# Substitutions in a minibinder against a MarR-type protein

A lone tyrosine sits among the histidines, leucines and charged side chains of this binding site. It belongs to an HTH marR-type domain-containing protein from Actinomycetota, here paired with a 67-residue minibinder. All structures and changes in binding were predicted by computer, and none was measured in the lab.

Target sequence: MTETRWLDAEEQRAWRSYLRAVRLLDEELRRGLEEHGLSHPEYEILVRLSESDERVMRMSELAASVVSSRSRLTHTVARLEREGLVVRRACTRDGRGVECVLTERGMATLEAAAHTHVEQVRTHLLDAMSREQFLALGEALSQVSQRLDPHGRLTV

Starting binder: NGGSSIAESWARSTLWLAFYIMLKKLETKEAEREFRRRYREAARKGATSEDVKAIAEQVKREDAAKQ

A model of the two together, with the target as the first chain:
């Protein structure tokens, strides 16, 4: 039988620092999107559209590419359309499907949000420590990833 | 297709600006379409900004050879 290997005081502080920093950074990144009028699901839709040929996707394809359900996706797209960031149109090929098209305003909004995102990652994470500390953190976390996902199923 | 995770979404965000900058340097819609195709695959495999730049440069060379 194995006794519990409790964290000591120093280990507990490091663990809580890790959890707290990750949560706070995620909240800051989401707040940065909100400054551009975007929720994270909305931002994800704009990114997918920008990466697609002609900036167009069928709604069914878009639903498969994002984390949202089809009905939640429809509500999210409707809001984006009200803001002029996308438009919906009938598929010209078969007339039954609906396509979502990224507008020029949507592309411009996405570009602005991307600049904010990079600045936030720089300011809130990288500038909080030395380059040496950041690279050591990356190495330590890669060892955890190797133990938990040795075959690299999660790619980021 | 498979859905994306939240982690994939944030990782892709830091790469997207490199994608946009390089996309604007391509001269034909055919090159843009090919770059988008290669970018999507590379991004899913964890490409870096340097990888994205290299992909765009290769696509640009291939497109120029066709002109």
């Amino acid at each position: 039988m194995t006794e519990t290997r409790w964290l000591d005081a120093e280990e507990q502080r490091a663990w809580r620092s890790y959890l707290r920093a990750v949560r706070l950074l995620d909240e800051e990144l989401r707040r940065g999107l909100e400054e551009h009028g975007l929720s994270h699901p909305e931002y994800e839709i704009l990114v997918r559209l920008s990466e697609s040929d002609e900036r167009v996707m069928r709604m069914s394809e878009l639903a498969a590419s994002v984390v949202s359900s089809r009905s939640r996706l429809t509500h999210t797209v409707a809001r984006l359309e009200r803001e002029g960031l996308v438009v919906r149109r009938a598929c010209t090929r078969d007339g039954r499907g609906v396509e979502c098209v990224l507008t020029e305003r949507g592309m411009a909004t996405l570009e602005a949000a991307a600049h904010t995102h990079v600045e936030q990652v720089r300011t809130h994470l990288l500038d909080a420590m030395s380059r040496e500390q950041f690279l050591a953190l990356g190495e330590a976390l890669s060892q955890v990833s190797q133990r938990l996902d040795p075959h690299g199923r999660l790619t980021v | 297709n498979g859905g994306s995770s939240i982690a994939e979404s944030w990782a892709r965000s830091t790469l997207w600006l490199a994608f946009y900058i390089m996309l604007k340097k391509l001269e034909t819609k055919e090159a843009e379409r090919e770059f988008r195709r290669r970018y999507r695959e590379a991004a899913r495999k964890g490409a870096t900004s340097e990888d994205v730049k290299a992909i765009a440069e290769q696509v640009k060379r291939e497109d120029a050879a066709k002109q």

In the starting model, the binder's first helix lay across the target's helices, with its S13 hydrogen-bonded to that tyrosine, Y43. Its second helix presented arginines to the target's S50 to R55 stretch. Each variant was made from, and compared with, the best design so far, called the working design.

## 1. R44K

For the R44K variant, predicted binding was on par with the working design's. This second-helix residue hydrogen-bonded to target T155 through its backbone, and lysine kept both that bond and the positive charge. The working design stayed as it was.

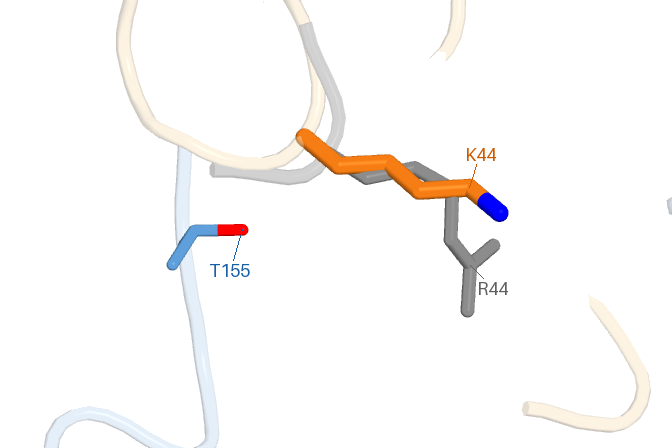
R44K beside target T155, with the old side chain gray, the new one orange and target residues blue. Throughout, dashed lines are the polar contacts of just the one model drawn; the discussion ignores those that don't recur across predictions.

## 2. S5N, R36P, R40D

Of the working design and this variant, the better predicted binder was by far the working design. The variant had no reliable pose. Binder S5, in a loop, had only grazed the target, but R36 and R40 had hydrogen-bonded to the target backbone from S50 to S52, and R40 had formed a salt bridge with target D53. Proline can disrupt a helix and aspartate could repel D53, although neither effect was isolated.

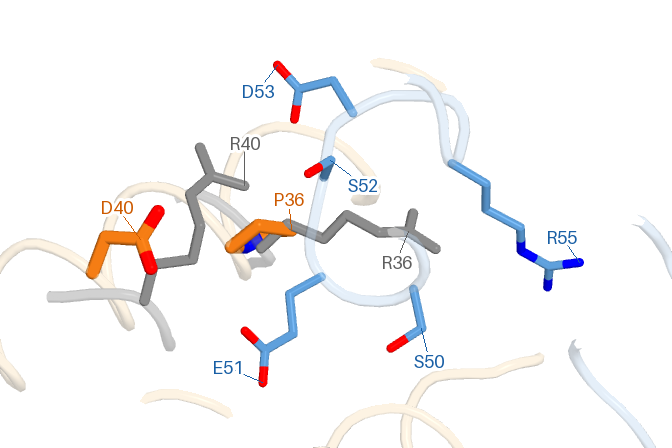
R36P and R40D laid onto the earlier pose, with target S50, E51, D53 and R55.

## 3. R12I

No effect on affinity was expected from R12I, which was not kept. On the first helix, R12 had formed a salt bridge with target E51 while lying near the like charge of target R48. Isoleucine gave up both and packed against target V47. The pose shifted, trading hydrogen bonds for nonpolar contacts, and these gains and losses may have cancelled.

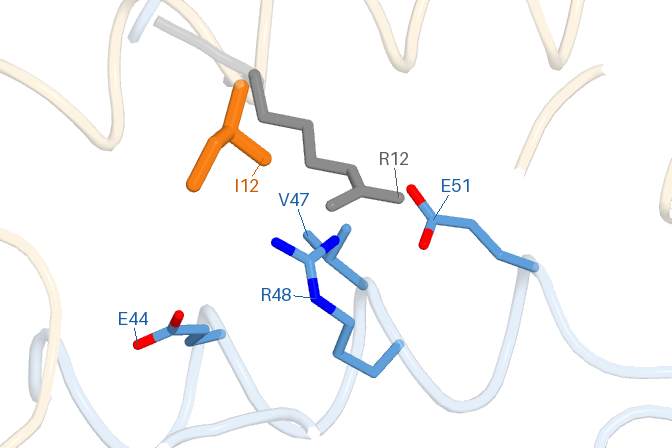
R12I with target E44, V47, R48 and E51.

## 4. R33H, R36N, R40N

With R33H, R36N and R40N, computed binding came out about equal to the working design's, and none was adopted. The second helix lost its salt bridges to target E54 and D53, and N36 hardly reached the target. However, binder H33 hydrogen-bonded to target D53, and N40 kept the bond to the backbone of target E51. Neutral polar groups apparently sufficed along this acidic loop.

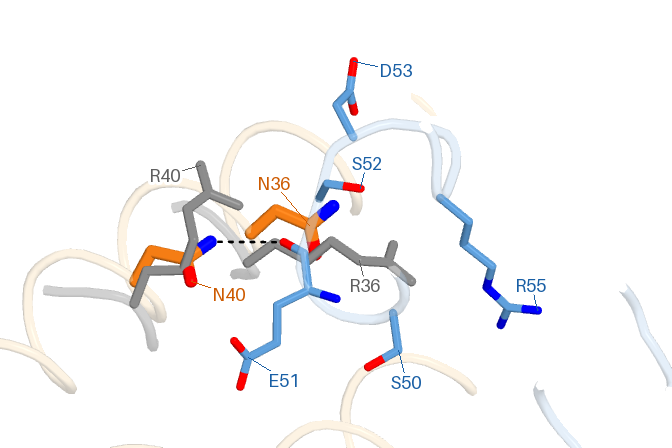
R36N and R40N with target S50, E51, S52 and D53.

## 5. E8I, F19N, R44H

In silico, E8I, F19N and R44H together lowered affinity sharply, leaving no dependable pose, and were dropped. On the first helix, E8 had rested against target V156 and F19 against target S50 and E51, while binder R44 had made its backbone bond to target T155. Losing the broad ring of F19 was one plausible cause, but any of the three could have contributed.

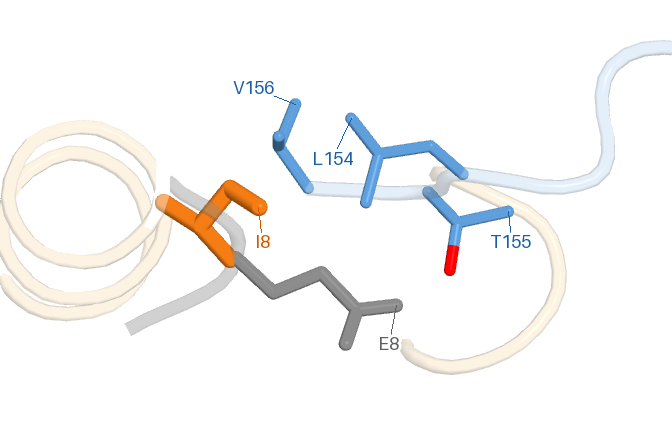
E8I with target L154, T155 and V156.

## 6. S13K

With S13K, the modelled association deteriorated, so serine stayed. It had hydrogen-bonded to target Y43 and packed against Y43 and H117. Lysine kept that packing, bonded to Y43 through its backbone and reached target L33, while binder W10 lost contact with target H40. A long, charged side chain probably fitted poorly among these rings and the leucine.

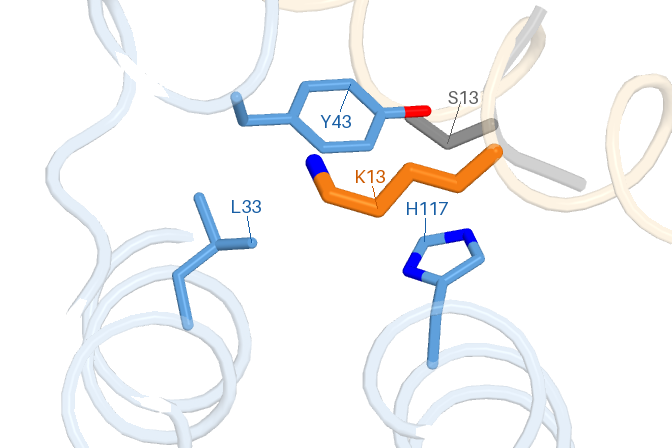
S13K with target L33, Y43 and H117.

## 7. W10Y

The W10Y variant was expected to bind about as well as the working design and did not replace it. Tryptophan, on the first helix, had hydrogen-bonded to target D26 and packed against L29, R30, L33, H40 and H117. Tyrosine lost the bond and settled against target L29, H117, V118 and V121, while binder I6 gained contact with target D26 and L29. This region seemed to accept either aromatic ring.

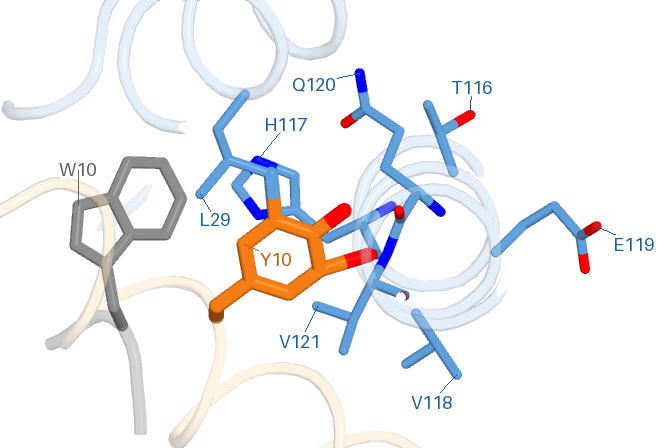
W10Y with target L29, H117, V118 and V121.

## 8. G2A

Between the working design and the G2A variant, the prediction favored neither, and glycine stayed. In the binder's N-terminal loop, it had only brushed target A64 and S65, and alanine made no lasting contact. There was probably little to gain or lose.

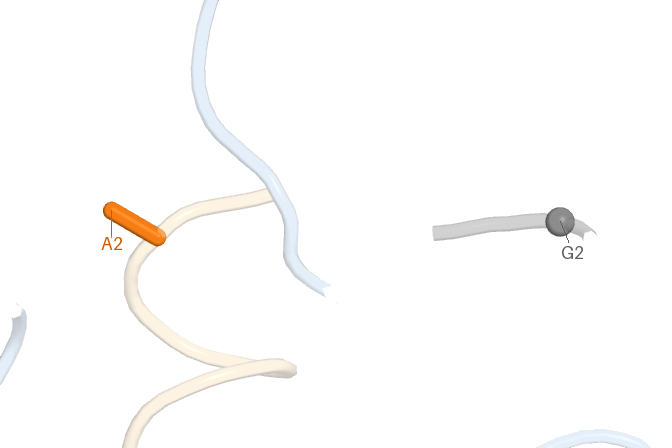
G2A, with the old binder laid onto the new pose and no target residue close enough to draw.

## 9. N1M, Y20F, R36E

The predicted effect of N1M, Y20F and R36E on affinity was strongly detrimental, and they were discarded. The terminal methionine merely grazed target V67. On the first helix, F20 still packed against target M107 and E111 but lacked the hydroxyl that had bonded to E111. Binder E36 lost the arginine's bonds to the target backbone and put a negative charge near target D53. Since variant 4 had tolerated losing those bonds, repulsion or the missing hydroxyl seemed likelier causes.

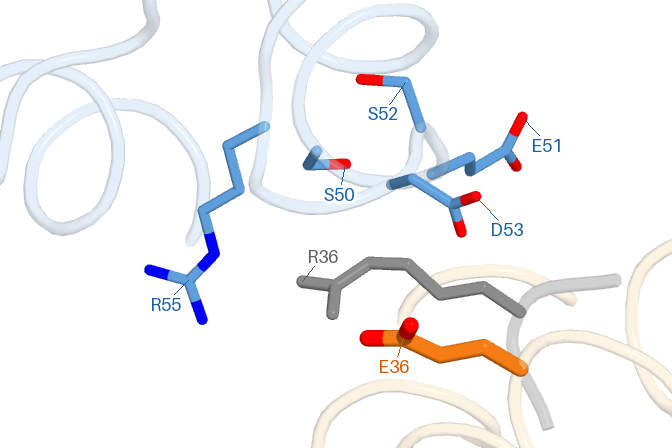
R36E with target S50, S52, D53 and R55.

## 10. S9A

With S9A, computed binding was essentially unchanged, and the working design stood. The first-helix serine had hydrogen-bonded to target H40, whereas alanine only skimmed target H117. Binder W10 lost its bond to target D26 but gained packing against V121, and binder L17 reached target V118. The serine's bond appeared dispensable.

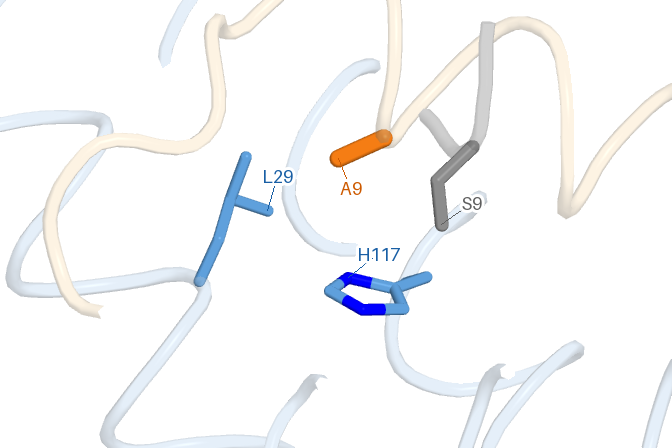
S9A, with the old binder laid onto the new pose, near target L29 and H117.

## 11. D63H

In silico, D63H raised affinity for the target, and this variant became the working design. Neither aspartate nor histidine at this third-helix position made steady contact with the target. Elsewhere, binder I6 gained packing against target D26, L29 and R30, while W10 lost its contacts with target D26, R30 and L33. The same exchange had brought no benefit in variant 4, so the contacts did not explain the gain.

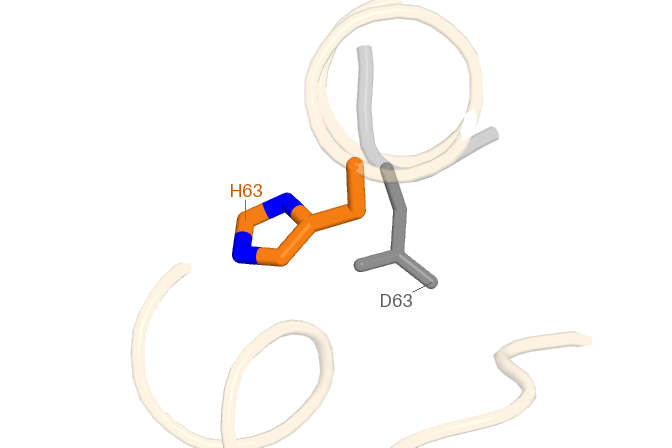
D63H, with no target residue close enough to draw.

## 12. L17F, F19S, K45L

With L17F, F19S and K45L, the predicted association deteriorated greatly, and none was kept. Binder F17 packed against target A114, H115 and V118, as leucine had. S19 lost the phenylalanine's contact with target E51, and L45, on the second helix, lost a faint touch on target T155. As in variant 5, suspicion fell on the small polar residue at position 19, though crowding by F17 was also possible.

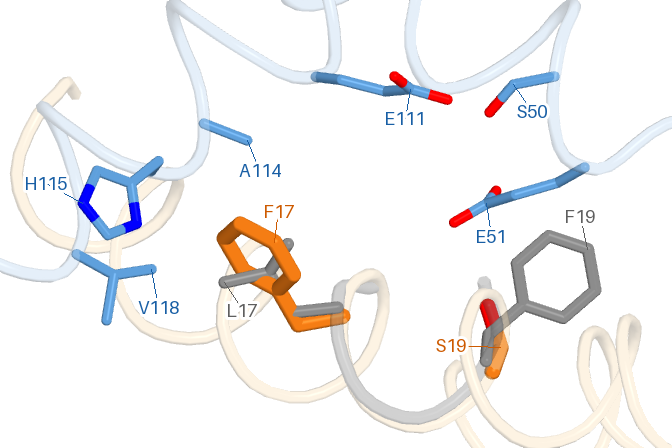
L17F and F19S with target E51, A114, H115 and V118.

## 13. I6Y, F19Y, R36K

For the I6Y, F19Y and R36K variant, expected binding was weaker than the working design's, and it was set aside. Near the start of the first helix, Y6 kept the isoleucine's packing against target D26, L29, R30 and H40 but lost H117. Binder Y19 added a hydrogen bond to the backbone of target S50, while K36 bonded to the backbone of target S52 and D53 instead of S50. These contacts offered no clear reason for the decline.

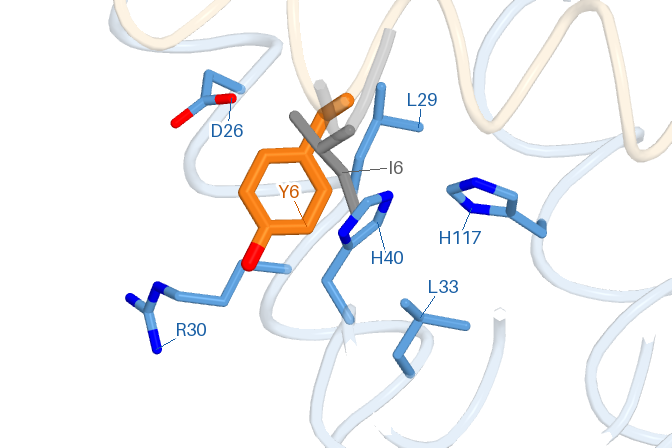
I6Y with target D26, L29, R30, H40 and H117.

## 14. R12Y, W16T, Y20N

Of the working design and this variant, the working design was predicted to bind far better and was retained. Binder Y12 exchanged the salt bridge to target E51 for a hydrogen bond and packing with target R48. Mid-helix, W16 had bonded to target S50 and spread across M107, L110, E111 and A114, whereas threonine reached only target V47 and E51. Binder N20 bonded to target R55 and kept M107 but lost E111. Position 12 had tolerated isoleucine, so the two lost rings were the likelier cause.

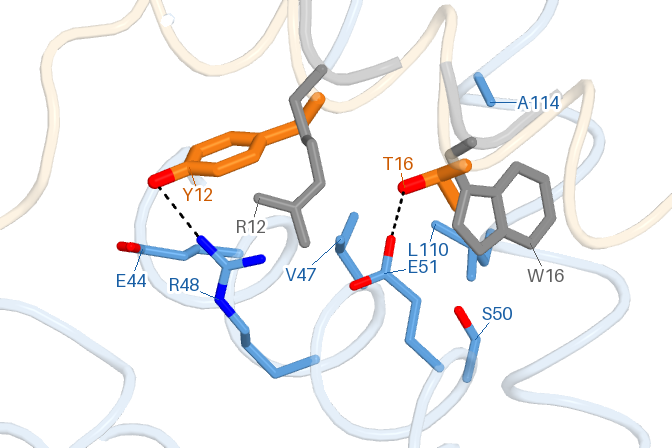
W16T and R12Y with target V47, R48, S50, E51, L110 and A114.

## 15. I6S, S13A, A43V

The predicted effect of I6S, S13A and A43V on affinity was beneficial, and all were carried into the working design. Binder S6 replaced the isoleucine's broad packing with a hydrogen bond to target R30, and W10 regained its contacts with target D26, R30 and L33. Binder A13 packed against target Y43 and H117 without the serine's bond to Y43. Position 43, on the second helix, stayed clear of the target. Small side chains may have let the first helix seat better, but no substitution could be credited alone.

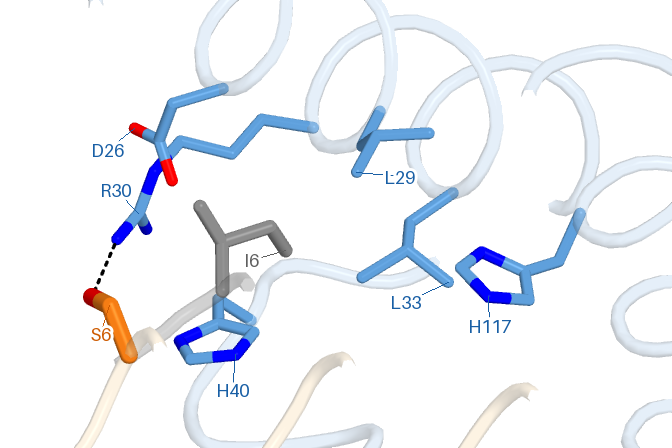
I6S with target D26, L29, R30, L33, H40 and H117.

## 16. G2D, E41A, R44K

With G2D, E41A and R44K, modelled binding came out level with the working design's, so none was adopted. Binder D2 gained a salt bridge with target R72, and position 41 on the second helix remained out of contact. K44 now only grazed target T155, and binder T14 lost a hydrogen bond to target H117. These changes may have offset one another.

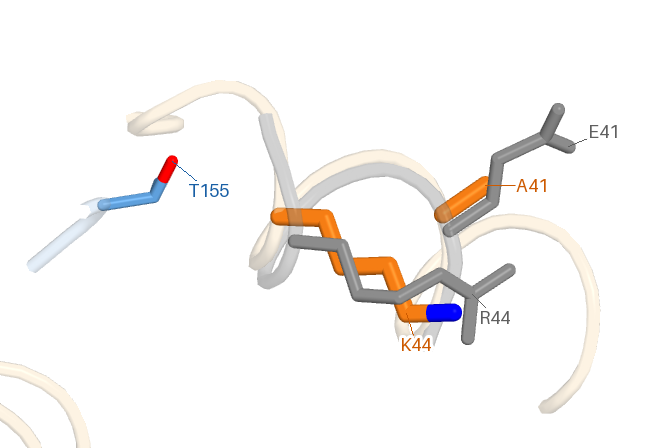
R44K and E41A with target T155.

## The final design

The best design overall was variant 15, carrying I6S, S13A, A43V and D63H. It was predicted to bind better than the starting design, with a confidently modelled interface.

Final binder: NGGSSSAESWARATLWLAFYIMLKKLETKEAEREFRRRYREAVRKGATSEDVKAIAEQVKREHAAKQ

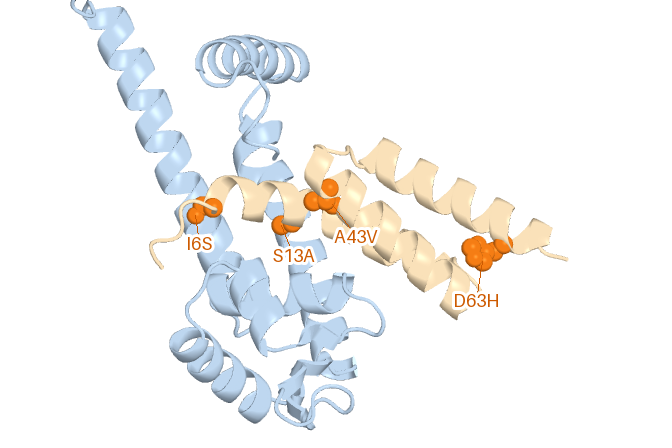
The final complex, with the target pale blue, the binder pale orange and side chains that differ from the start as orange spheres.

## What this target wants from a binder

The predictions favored large rings along the binder's first helix. Position 10 accepted tryptophan or tyrosine near target L29 and H117. W16 and Y20 covered the surface around target M107 and E111, with L17 against target A114 and H115 and F19 against target S50 and E51. Every variant that altered position 16, 17, 19 or 20 fared worse, although each carried other substitutions too.

Between the rings, the predictions favored small side chains: alanine or serine rather than lysine at position 13, facing target Y43, and serine at position 6 in the best combination. Positions 2, 9, 12 and 44 tolerated change. Histidine at position 63 helped for reasons the interface did not reveal.

Along the target's acidic loop, binder positions 33, 36 and 40 did equally well in the models with arginines or neutral hydrogen-bonding residues. Acidic residues at 36 or 40 and proline at 36 appeared only in variants predicted to be much weaker, so they are best avoided, as is shrinking the rings at 16, 19 and 20.